# Fitting a minibinder to a charged helical face of MutT

How does a small protein hold on to a surface that mixes exposed leucines with lysines and arginines? The leucines favor oily neighbors, while the charged groups need water or a polar partner. Long charged side chains also have hydrocarbon stems, so a single residue can offer both kinds of chemistry.

That is the problem on this mostly helical face of a Bacillales protein annotated as DNA mismatch repair protein MutT. All structures and effects described here come from computation, and none from measurement.

The target sequence, which may be a single domain: MFFVNVQAAIYENHKWLLIKRSEQEEHAAGQLALVGGTVDQELRAEKTLEATLKREVDEEIGIEIDNLRYVNSSSFTTDSGEAVINVVFLCERRSGIPYMKSVDEVDAILWQSTEEILRNPNIPLYLKKDITEARKLIKEEKVI

The starting 92-residue minibinder: RLEELRRKAAGVRTYEDAARVMYIAALDYIFGGDDEDPTADEAAEYVRDLIEAIVERGISRDDVLDILRNEFLPRNAEVLDPDVAEALRAVR

The predicted pose of the binder on its target:
């Protein structure tokens, strides 16, 4: 059985939106991450992943997102043995200014460039790979 | 371009300085632009010029190549395009 996690990659002014996870989180406390959350087991809807991501982003940092495009999916097992599928969407901020709306989940909001992310030793490889995959999608659109 | 790279390397005195400058400058060039990313040949040419600028500060070429091959490339292998990584590995 898999838990499904969704995350938003948001790129503005040559920088990616990151959050610092709250020290109160059970997993990855205090780490930089893309904003997102886990799909609710009770959710019964079309576009379940997109609906979940829009809700989580609004609840955590108070913005509305749109134009969600699939970037990447990956799977991993948590330290507690839980199987997870993670799905990343490239998103646009439609409205709102990001803030720490859910103080239990978010300790900080940061904007960092691709090269700043890649040179940061405290950012895990999977996040670096997700960012560069999202960046490729942006670059492919500019070519055309 | 070489003049700009000489400015980036101006403070280099140690192996650690050279590693820092190599890492920052190469990532900024490959990932930092608004426009199309450099080709594998363009990235290799930039890194060759960067090596020359660092060597001019008195760091041995062997040390600078060691930084490229044994620090920069292993840390970035999974985020670089394969053709870029291959071209950088072949830099002399």
């Amino acid at each position: 059985m898999f838990f499904v996690n969704v995350q938003a990659a948001i790129y503005e002014n040559h920088k990616w939106l990151l959050i610092k996870r709250s020290e109160q989180e059970e997993h990855a406390a205090g780490q930089l991450a893309l904003v997102g959350g886990t799909v609710d087991q009770e959710l019964r809807a079309e576009k379940t992943l997109e609906a979940t991501l829009k809700r989580e982003v609004d609840e955590e940092i108070g913005i509305e997102i749109d134009n969600l495009r699939y970037v990447n999916s990956s799977s991993f097992t948590t330290d507690s043995g839980e199987a997870v599928i993670n799905v990343v969407f490239l998103c646009e901020r439609r409205s709102g200014i990001p803030y720490m709306k859910s103080v239990d989940e978010v300790d900080a909001i940061l904007w960092q460039s691709t090269e700043e992310i890649l040179r940061n030793p405290n950012i895990p490889l999977y996040l670096k790979k997700d960012i560069t995959e999202a960046r490729k999608l942006i670059k492919e659109e500019k070519v055309i | 371009r070489l003049e700009e790279l000489r400015r980036k390397a101006a403070g280099v005195r140690t192996y650690e300085d050279a590693a820092r400058v190599m890492y920052i400058a190469a990532l900024d060039y490959i990932f930092g632009g608004d426009d199309e990313d450099p080709t594998a040949d363009e990235a290799a040419e930039y890194v060759r010029d960067l090596i020359e600028a660092i060597v001019e500060r008195g760091i041995s070429r062997d040390d600078v190549l060691d930084i490229l091959r044994n620090e920069f490339l292993p840390r970035n292998a999974e985020v670089l395009d394969p053709d870029v990584a291959e071209a950088l590995r072949a830099v002399r």

At the start, the binder's second helix lays Leu27 and Phe31 against the target's Leu118, while its Asp28 forms a salt bridge with the target's Arg119. An acidic binder loop follows, meeting His14, Arg135 and Lys139. From the binder's fourth helix, Glu78 and Val79 reach the target around Lys129. Every swap is made in the binder, on the running best.

## Trial 1: D34E

D34E leaves computed binding about where it was. The binder's loop residue Asp34 hydrogen-bonds to the target's His14 and makes a backbone hydrogen bond with Lys142. Glutamate, one carbon longer, keeps only the packing against His14, which suggests those bonds contribute little. The starting design stays.

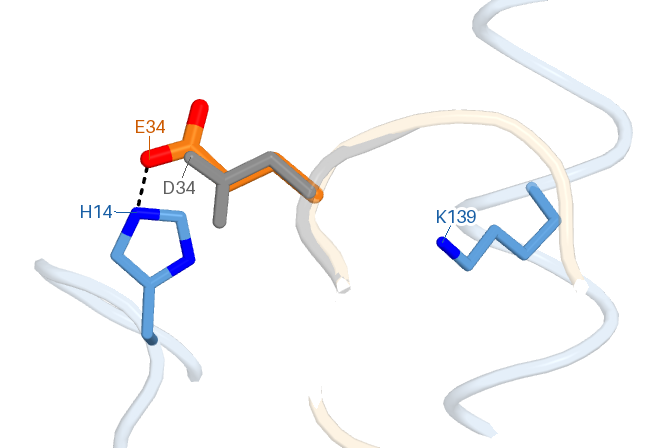
D34E beside the target's His14 and Lys139, with the old side chain in gray, the new one in orange and target residues in blue. These views use one predicted model apiece and draw its polar contacts as dashes; some don't hold up in repeat predictions, and the text doesn't count them.

## Trial 2: I24T, L27Q and I30L

With I24T, L27Q and I30L, the design scores far below the running best. No reliable complex is predicted. In the binder's second helix, Ile24 and Ile30 only graze the target, whereas Leu27 rests against its Leu118 and Arg119. Putting a polar amide on that oily spot is the likeliest cause, though the swaps are not separated. None is kept.

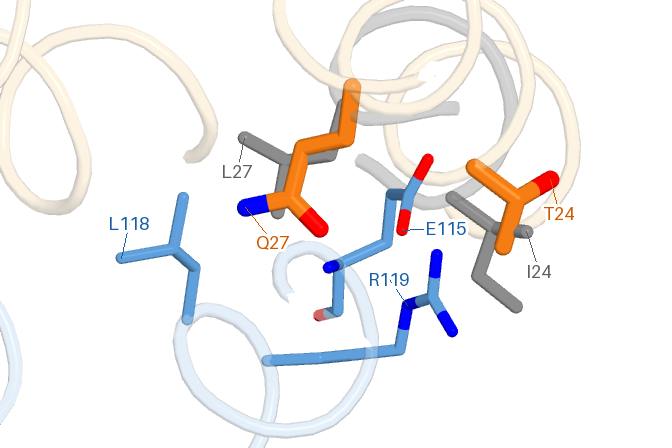
L27Q and I24T near the target's Glu115, Leu118 and Arg119.

## Trial 3: R92N

R92N makes no real difference to computed binding. This is the binder's last residue, and neither arginine nor asparagine keeps in touch with the target from here. The running best retains Arg92.

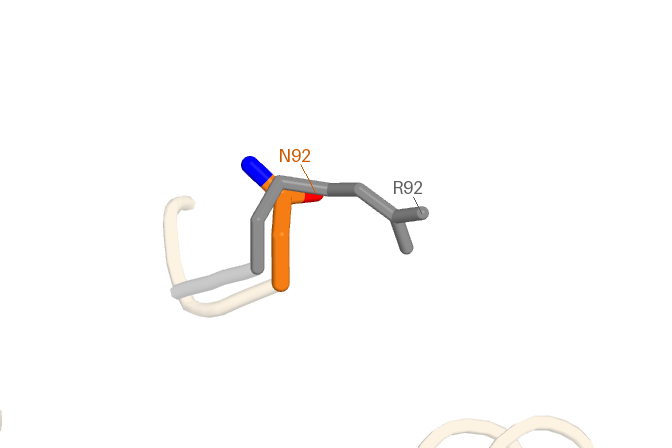
R92N, with no target residue near enough to draw.

## Trial 4: L27F

L27F sends computed binding sharply down. The model can no longer place the binder with confidence. Phenylalanine is hydrophobic like the leucine it replaces, so the trouble is probably shape: a broad, rigid ring may not fit against the target's Leu118 and Arg119. Leu27 stays.

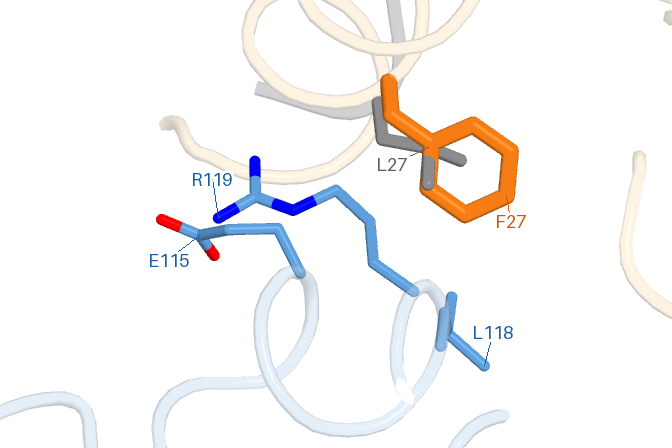
L27F with the target's Glu115, Leu118 and Arg119.

## Trial 5: E36R

The E36R variant scores about level with the running best. The binder's Glu36 only brushes the target's Val143, and arginine finds no lasting partner. Even a charge reversal seems harmless at this loop position, but it is not carried forward.

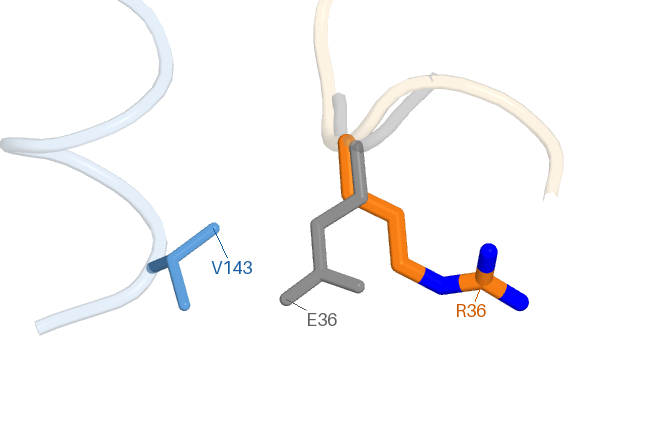
E36R near the target's Val143.

## Trial 6: L27Y

L27Y gives a much poorer predicted binder. As with phenylalanine, no dependable arrangement emerges to replace leucine's fit against the target's Leu118 and Arg119. Both rings point to limited room here, and with glutamine they suggest a need for a compact, nonpolar side chain. The swap is dropped.

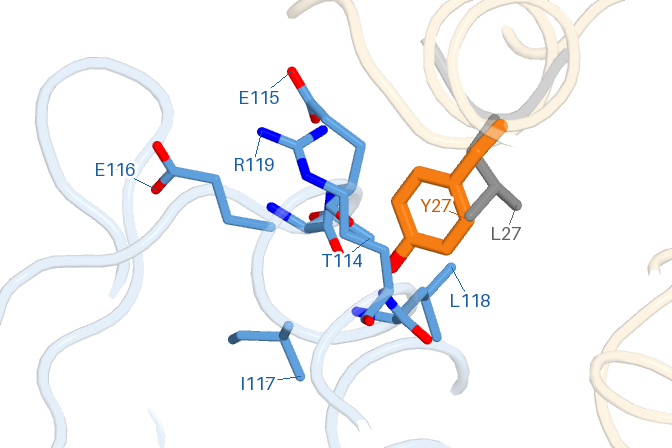
L27Y, laid onto the earlier design's pose, beside target residues Thr114 through Arg119.

## Trial 7: F31R and D37A

Together, F31R and D37A bring computed binding far down. The binder's Phe31 had covered the target's Thr114, Leu118 and Arg135, and Asp37 had formed salt bridges with Arg135 and Lys139. The swaps remove both ring and acid while adding positive charge near a positive surface. Either could explain why the binding mode becomes uncertain, and neither is kept.

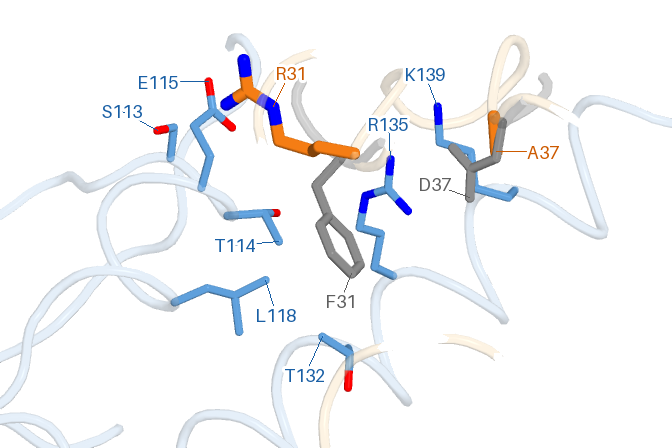
F31R and D37A, laid onto the earlier design's pose, near the target's Thr114, Leu118, Arg135 and Lys139.

## Trial 8: Y23R, I24N and D34E

Combining Y23R, I24N and D34E raises computed binding. In the binder's second helix, contact with the target's Arg119 shifts: Arg23 touches it more lightly than tyrosine did, while Asn24 sits more firmly against it than isoleucine did. Glu34 again leans on the target's His14 without the old hydrogen bonds.

Since D34E alone was neutral, the gain probably comes from position 23, position 24 or both, though the contacts offer no clear reason. All three swaps enter the running best.

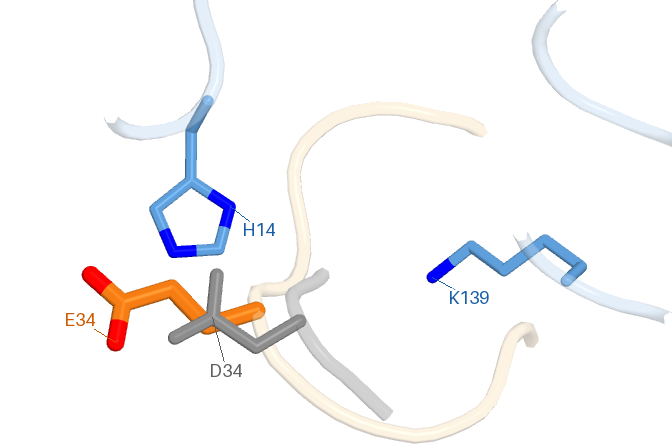
D34E with the target's His14 and Lys139.

## Trial 9: D28E and V79Q

The design carrying D28E and V79Q scores well below the running best, a large loss. Glu28 gives up aspartate's salt bridge to the target's Arg119 and lies against Glu115, another negative charge. Gln79 brings a polar group to the target's Leu118 and loses valine's contact with Lys129.

The binder's Glu78 also trades its Lys129 salt bridge for a backbone hydrogen bond, and Asn24 slips off Arg119. Both helices are disturbed, so the blame cannot be divided. Both swaps are discarded.

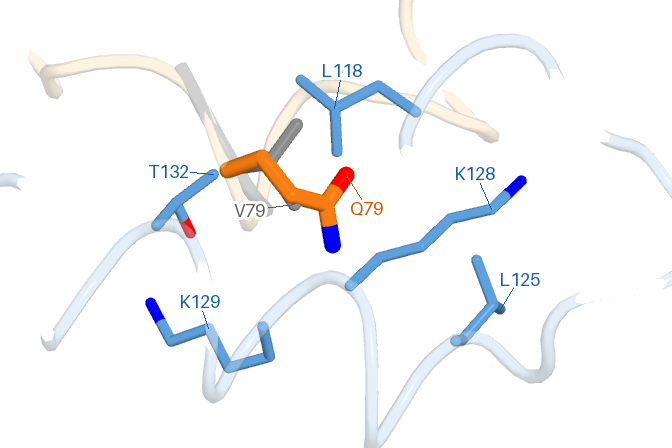
V79Q among the target's Leu118, Leu125, Lys128, Lys129 and Thr132.

## Trial 10: F31K and V79L

Computed binding falls steeply with F31K and V79L. There is no trustworthy complex to inspect. Lysine replaces the binder's ring with a positive charge near the target's Arg135, echoing trial 7, while leucine enlarges the valine beside the target's Lys128, Lys129 and Thr132. Losing the ring is the more obvious suspect, but the pair cannot reveal either swap's own effect. Neither is retained.

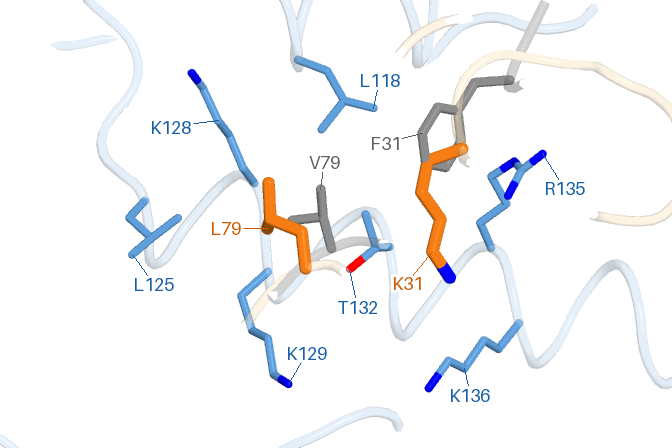
V79L and F31K near the target's Leu118, Leu125, Lys129, Thr132 and Arg135.

## Trial 11: N24K, D28E and V79I

N24K, D28E and V79I make a poorer predicted binder. Lys24 keeps asparagine's contact with the target's Arg119, though it is now positive too. Glu28 once more lacks the Arg119 salt bridge and crowds Glu115, and Ile79 loses the contact with Lys129. The repeated behavior of Glu28 suggests that the acid's length matters, although the other swaps may contribute. The running best stands.

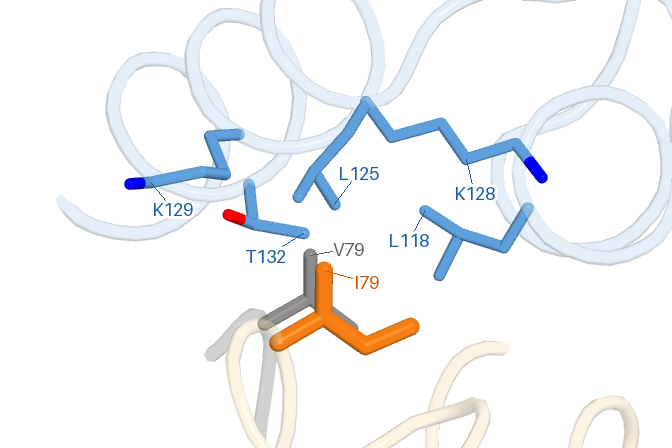
V79I with the target's Leu118, Leu125, Lys128, Lys129 and Thr132.

## Trial 12: L27I and R57A

With L27I and R57A, the design scores above the running best. Isoleucine keeps leucine's contacts with the target's Leu118 and Arg119 and adds Glu115. Nearby, the binder's Arg23 gains a hydrogen bond to the Arg119 backbone, and its Asp28 no longer has the close charge conflict with Glu115.

Position 57, in the binder's third helix, has no lasting target contact before or after. Isoleucine's branching is therefore the likelier cause, perhaps by reseating the second helix, though it is not tested alone. Both swaps carry forward.

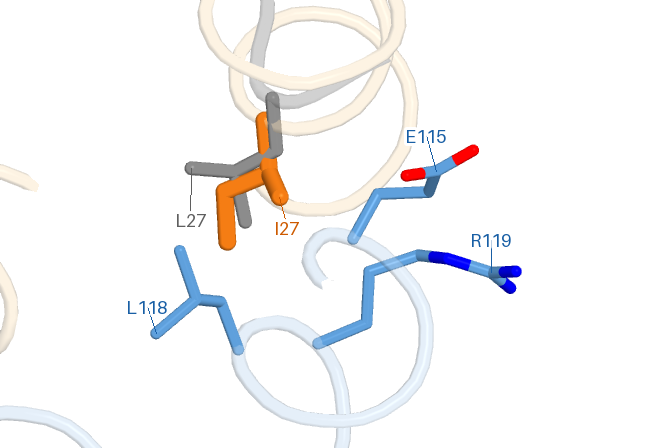
L27I against the target's Glu115, Leu118 and Arg119.

## Trial 13: F31Q and D81Q

F31Q with D81Q causes a large drop in computed binding. The binder's position becomes uncertain. Its Asp81 had only light contact with the target's Lys136, whereas Phe31 lay across Thr114, Leu118 and Arg135. Glutamine is uncharged, so the common thread with the other Phe31 variants appears to be the missing hydrophobic ring, though each includes a second swap. Both originals stay.

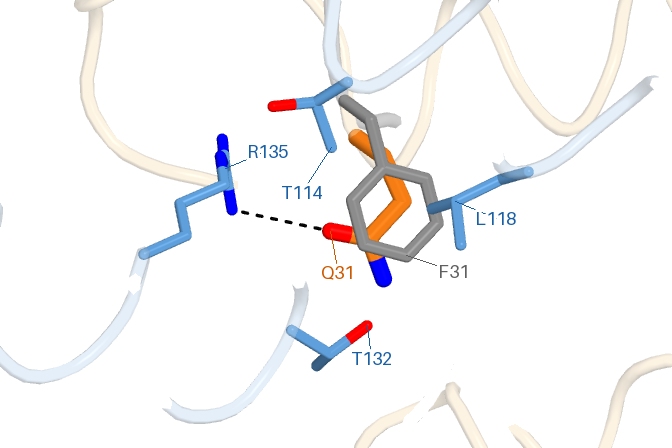
F31Q beside the target's Thr114, Leu118, Thr132 and Arg135.

## Trial 14: E34D

Reverting with E34D leaves computed binding essentially unchanged. Either acid rests against the target's His14, so this loop position seems indifferent to the extra carbon, as in trial 1. Glu34 remains in the running best.

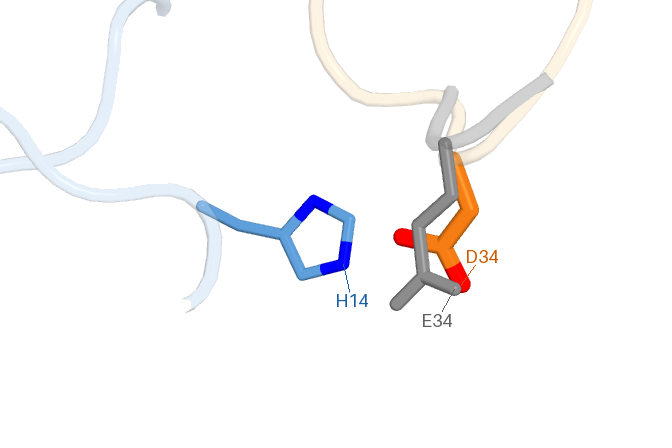
E34D next to the target's His14.

## Trial 15: N24Q and D28W

N24Q and D28W yield a far poorer predicted binder. Gln24 preserves the contact with the target's Arg119, but Trp28 forfeits the salt bridge and only skims Glu115. The binder's loop picks up hydrogen bonds to the target's His14 and Lys139, which evidently do not compensate. The lost charge pair is the most plausible cause, and the swaps are set aside.

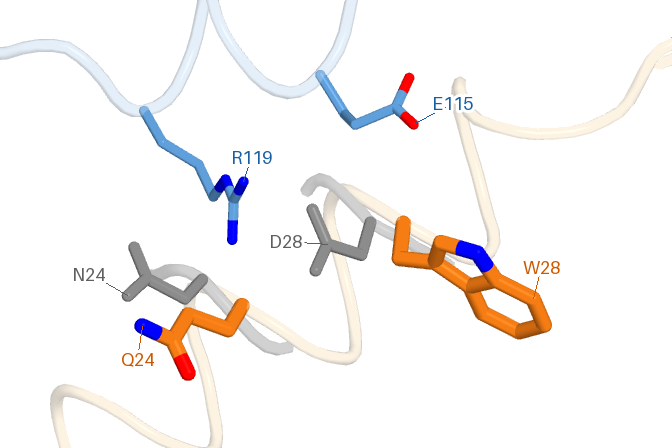
D28W and N24Q near the target's Glu115 and Arg119.

## Trial 16: R23Q and I27L

Computed binding goes down with R23Q and I27L. Gln23 loses arginine's hydrogen bond to the backbone of the target's Arg119, and Leu27 loses isoleucine's contact with Glu115. The charge conflict between the binder's Asp28 and Glu115 returns, and a salt bridge from Asp81 to the target's Lys136 does not rescue the design. This largely mirrors trial 12, supporting Ile27 without isolating it. Arg23 and Ile27 stay.

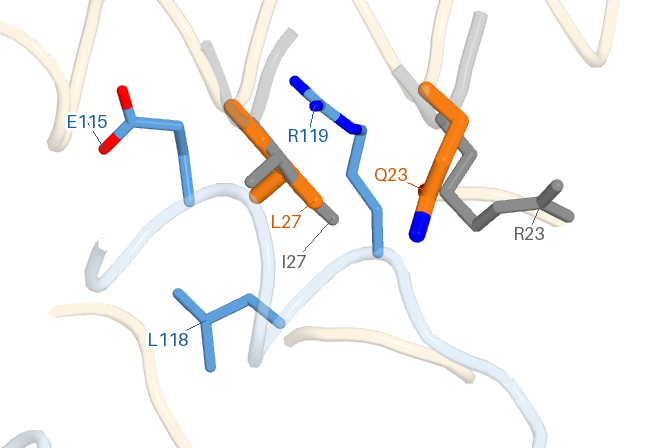
I27L and R23Q with the target's Glu115, Leu118 and Arg119.

## Trial 17: D28L and E78K

The D28L and E78K variant scores far below the running best. No convincing complex forms in the model. The swaps remove the acids that paired with the target's Arg119 and Lys129, and Lys78 puts a like charge where Lys129 had a partner. Either change could be responsible, and both are left behind.

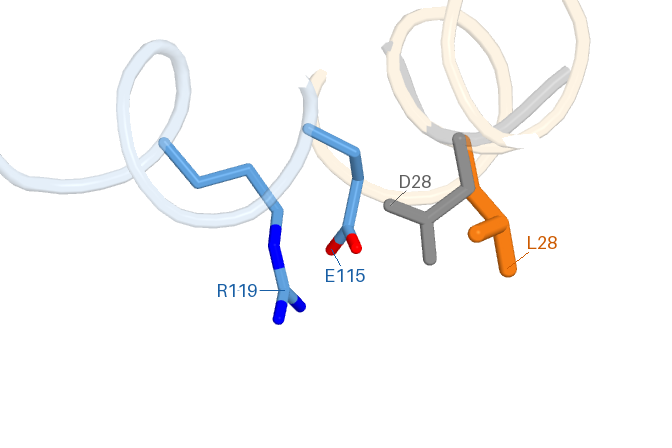
D28L near the target's Glu115 and Arg119.

## Trial 18: V79L

On its own, V79L makes a better predicted binder. Leucine keeps valine's contacts with the target's Lys128, Lys129 and Thr132 but exchanges Leu118 for Leu125. The binder's Asp81 also gains a salt bridge to Lys136.

Leucine reaches farther than valine or isoleucine and lacks glutamine's polarity, which probably suits a patch made of leucine and lysine stems. The result also points to F31K as the problem in trial 10, although the background has since changed. Leu79 joins the running best.

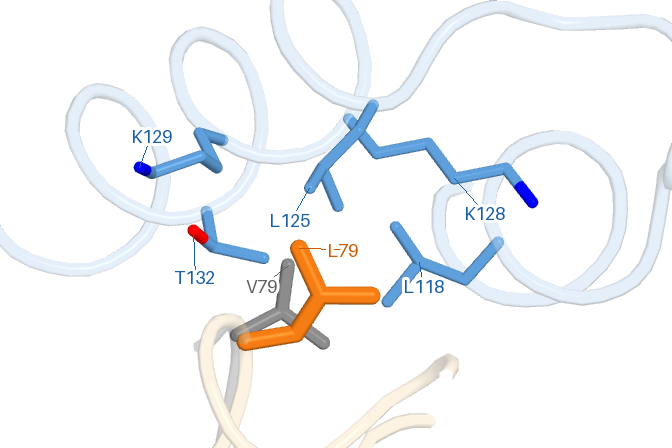
V79L among the target's Leu118, Leu125, Lys128, Lys129 and Thr132.

## Trial 19: N24T, I27L and L79V

N24T, I27L and L79V lower computed binding by a wide margin. Thr24 still meets the target's Arg119, but Leu27 lets go of Glu115, Val79 shifts from Leu125 back to Leu118, and the binder's Arg23 loses its hydrogen bond to the Arg119 backbone. Undoing swaps from earlier gains plausibly explains the loss, leaving threonine's share unknown. None is kept.

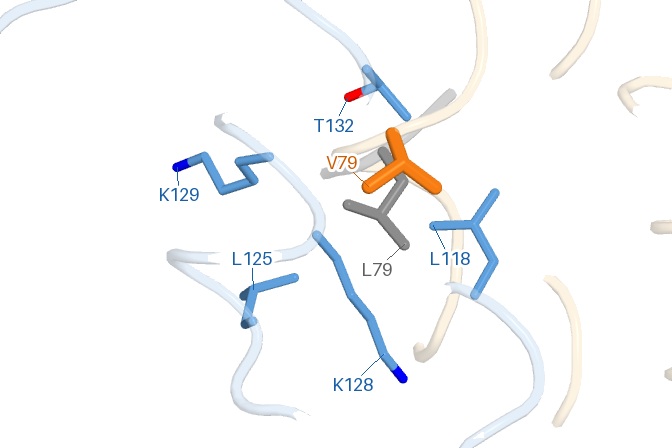
L79V with the target's Leu118, Leu125, Lys128, Lys129 and Thr132.

## The resulting design

The overall best comes from trial 18 and carries Y23R, I24N, L27I, D34E, R57A and V79L. It is a far better predicted binder than the start, and its interface is modelled with confidence.

Its sequence: RLEELRRKAAGVRTYEDAARVMRNAAIDYIFGGEDEDPTADEAAEYVRDLIEAIVEAGISRDDVLDILRNEFLPRNAELLDPDVAEALRAVR

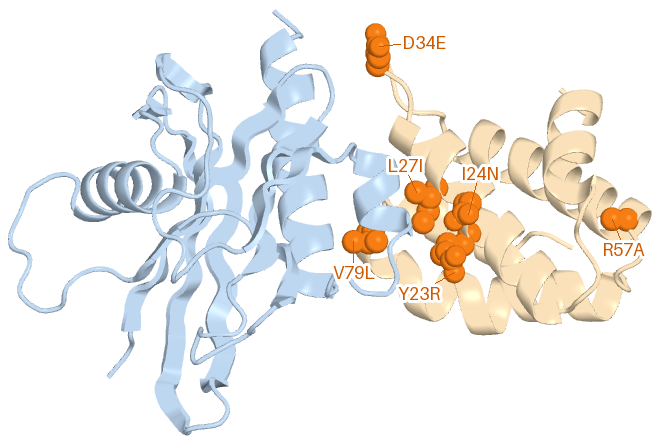
The whole final complex, with the target in pale blue, the binder in pale orange and side chains that differ from the start as orange spheres.

## What this target wants

The predictions favor a closely fitted hydrophobic center. Binder position 27 wants a compact aliphatic side chain against the target's Leu118 and Arg119, with isoleucine apparently best. Position 31 appears to need its phenylalanine across Thr114, Leu118 and Arg135. At position 79, leucine is favored for reaching Leu125 and the neighboring lysines.

Around that center, the favored design answers the target's positive charges with acids: Asp28 for Arg119, Asp37 for Arg135 and Lys139, Glu78 for Lys129 and Asp81 for Lys136. The binder's Arg23 and Asn24 complete the contact with Arg119. The evidence for these residues comes from combined swaps, so their individual worth is less certain.

The predictions argue against aromatic rings at position 27 and, more tentatively, against polar residues at 27, 31 or 79 and against lengthening or removing the acid at 28. The swaps tried at binder positions 34, 36 and 92 make little difference to computed binding.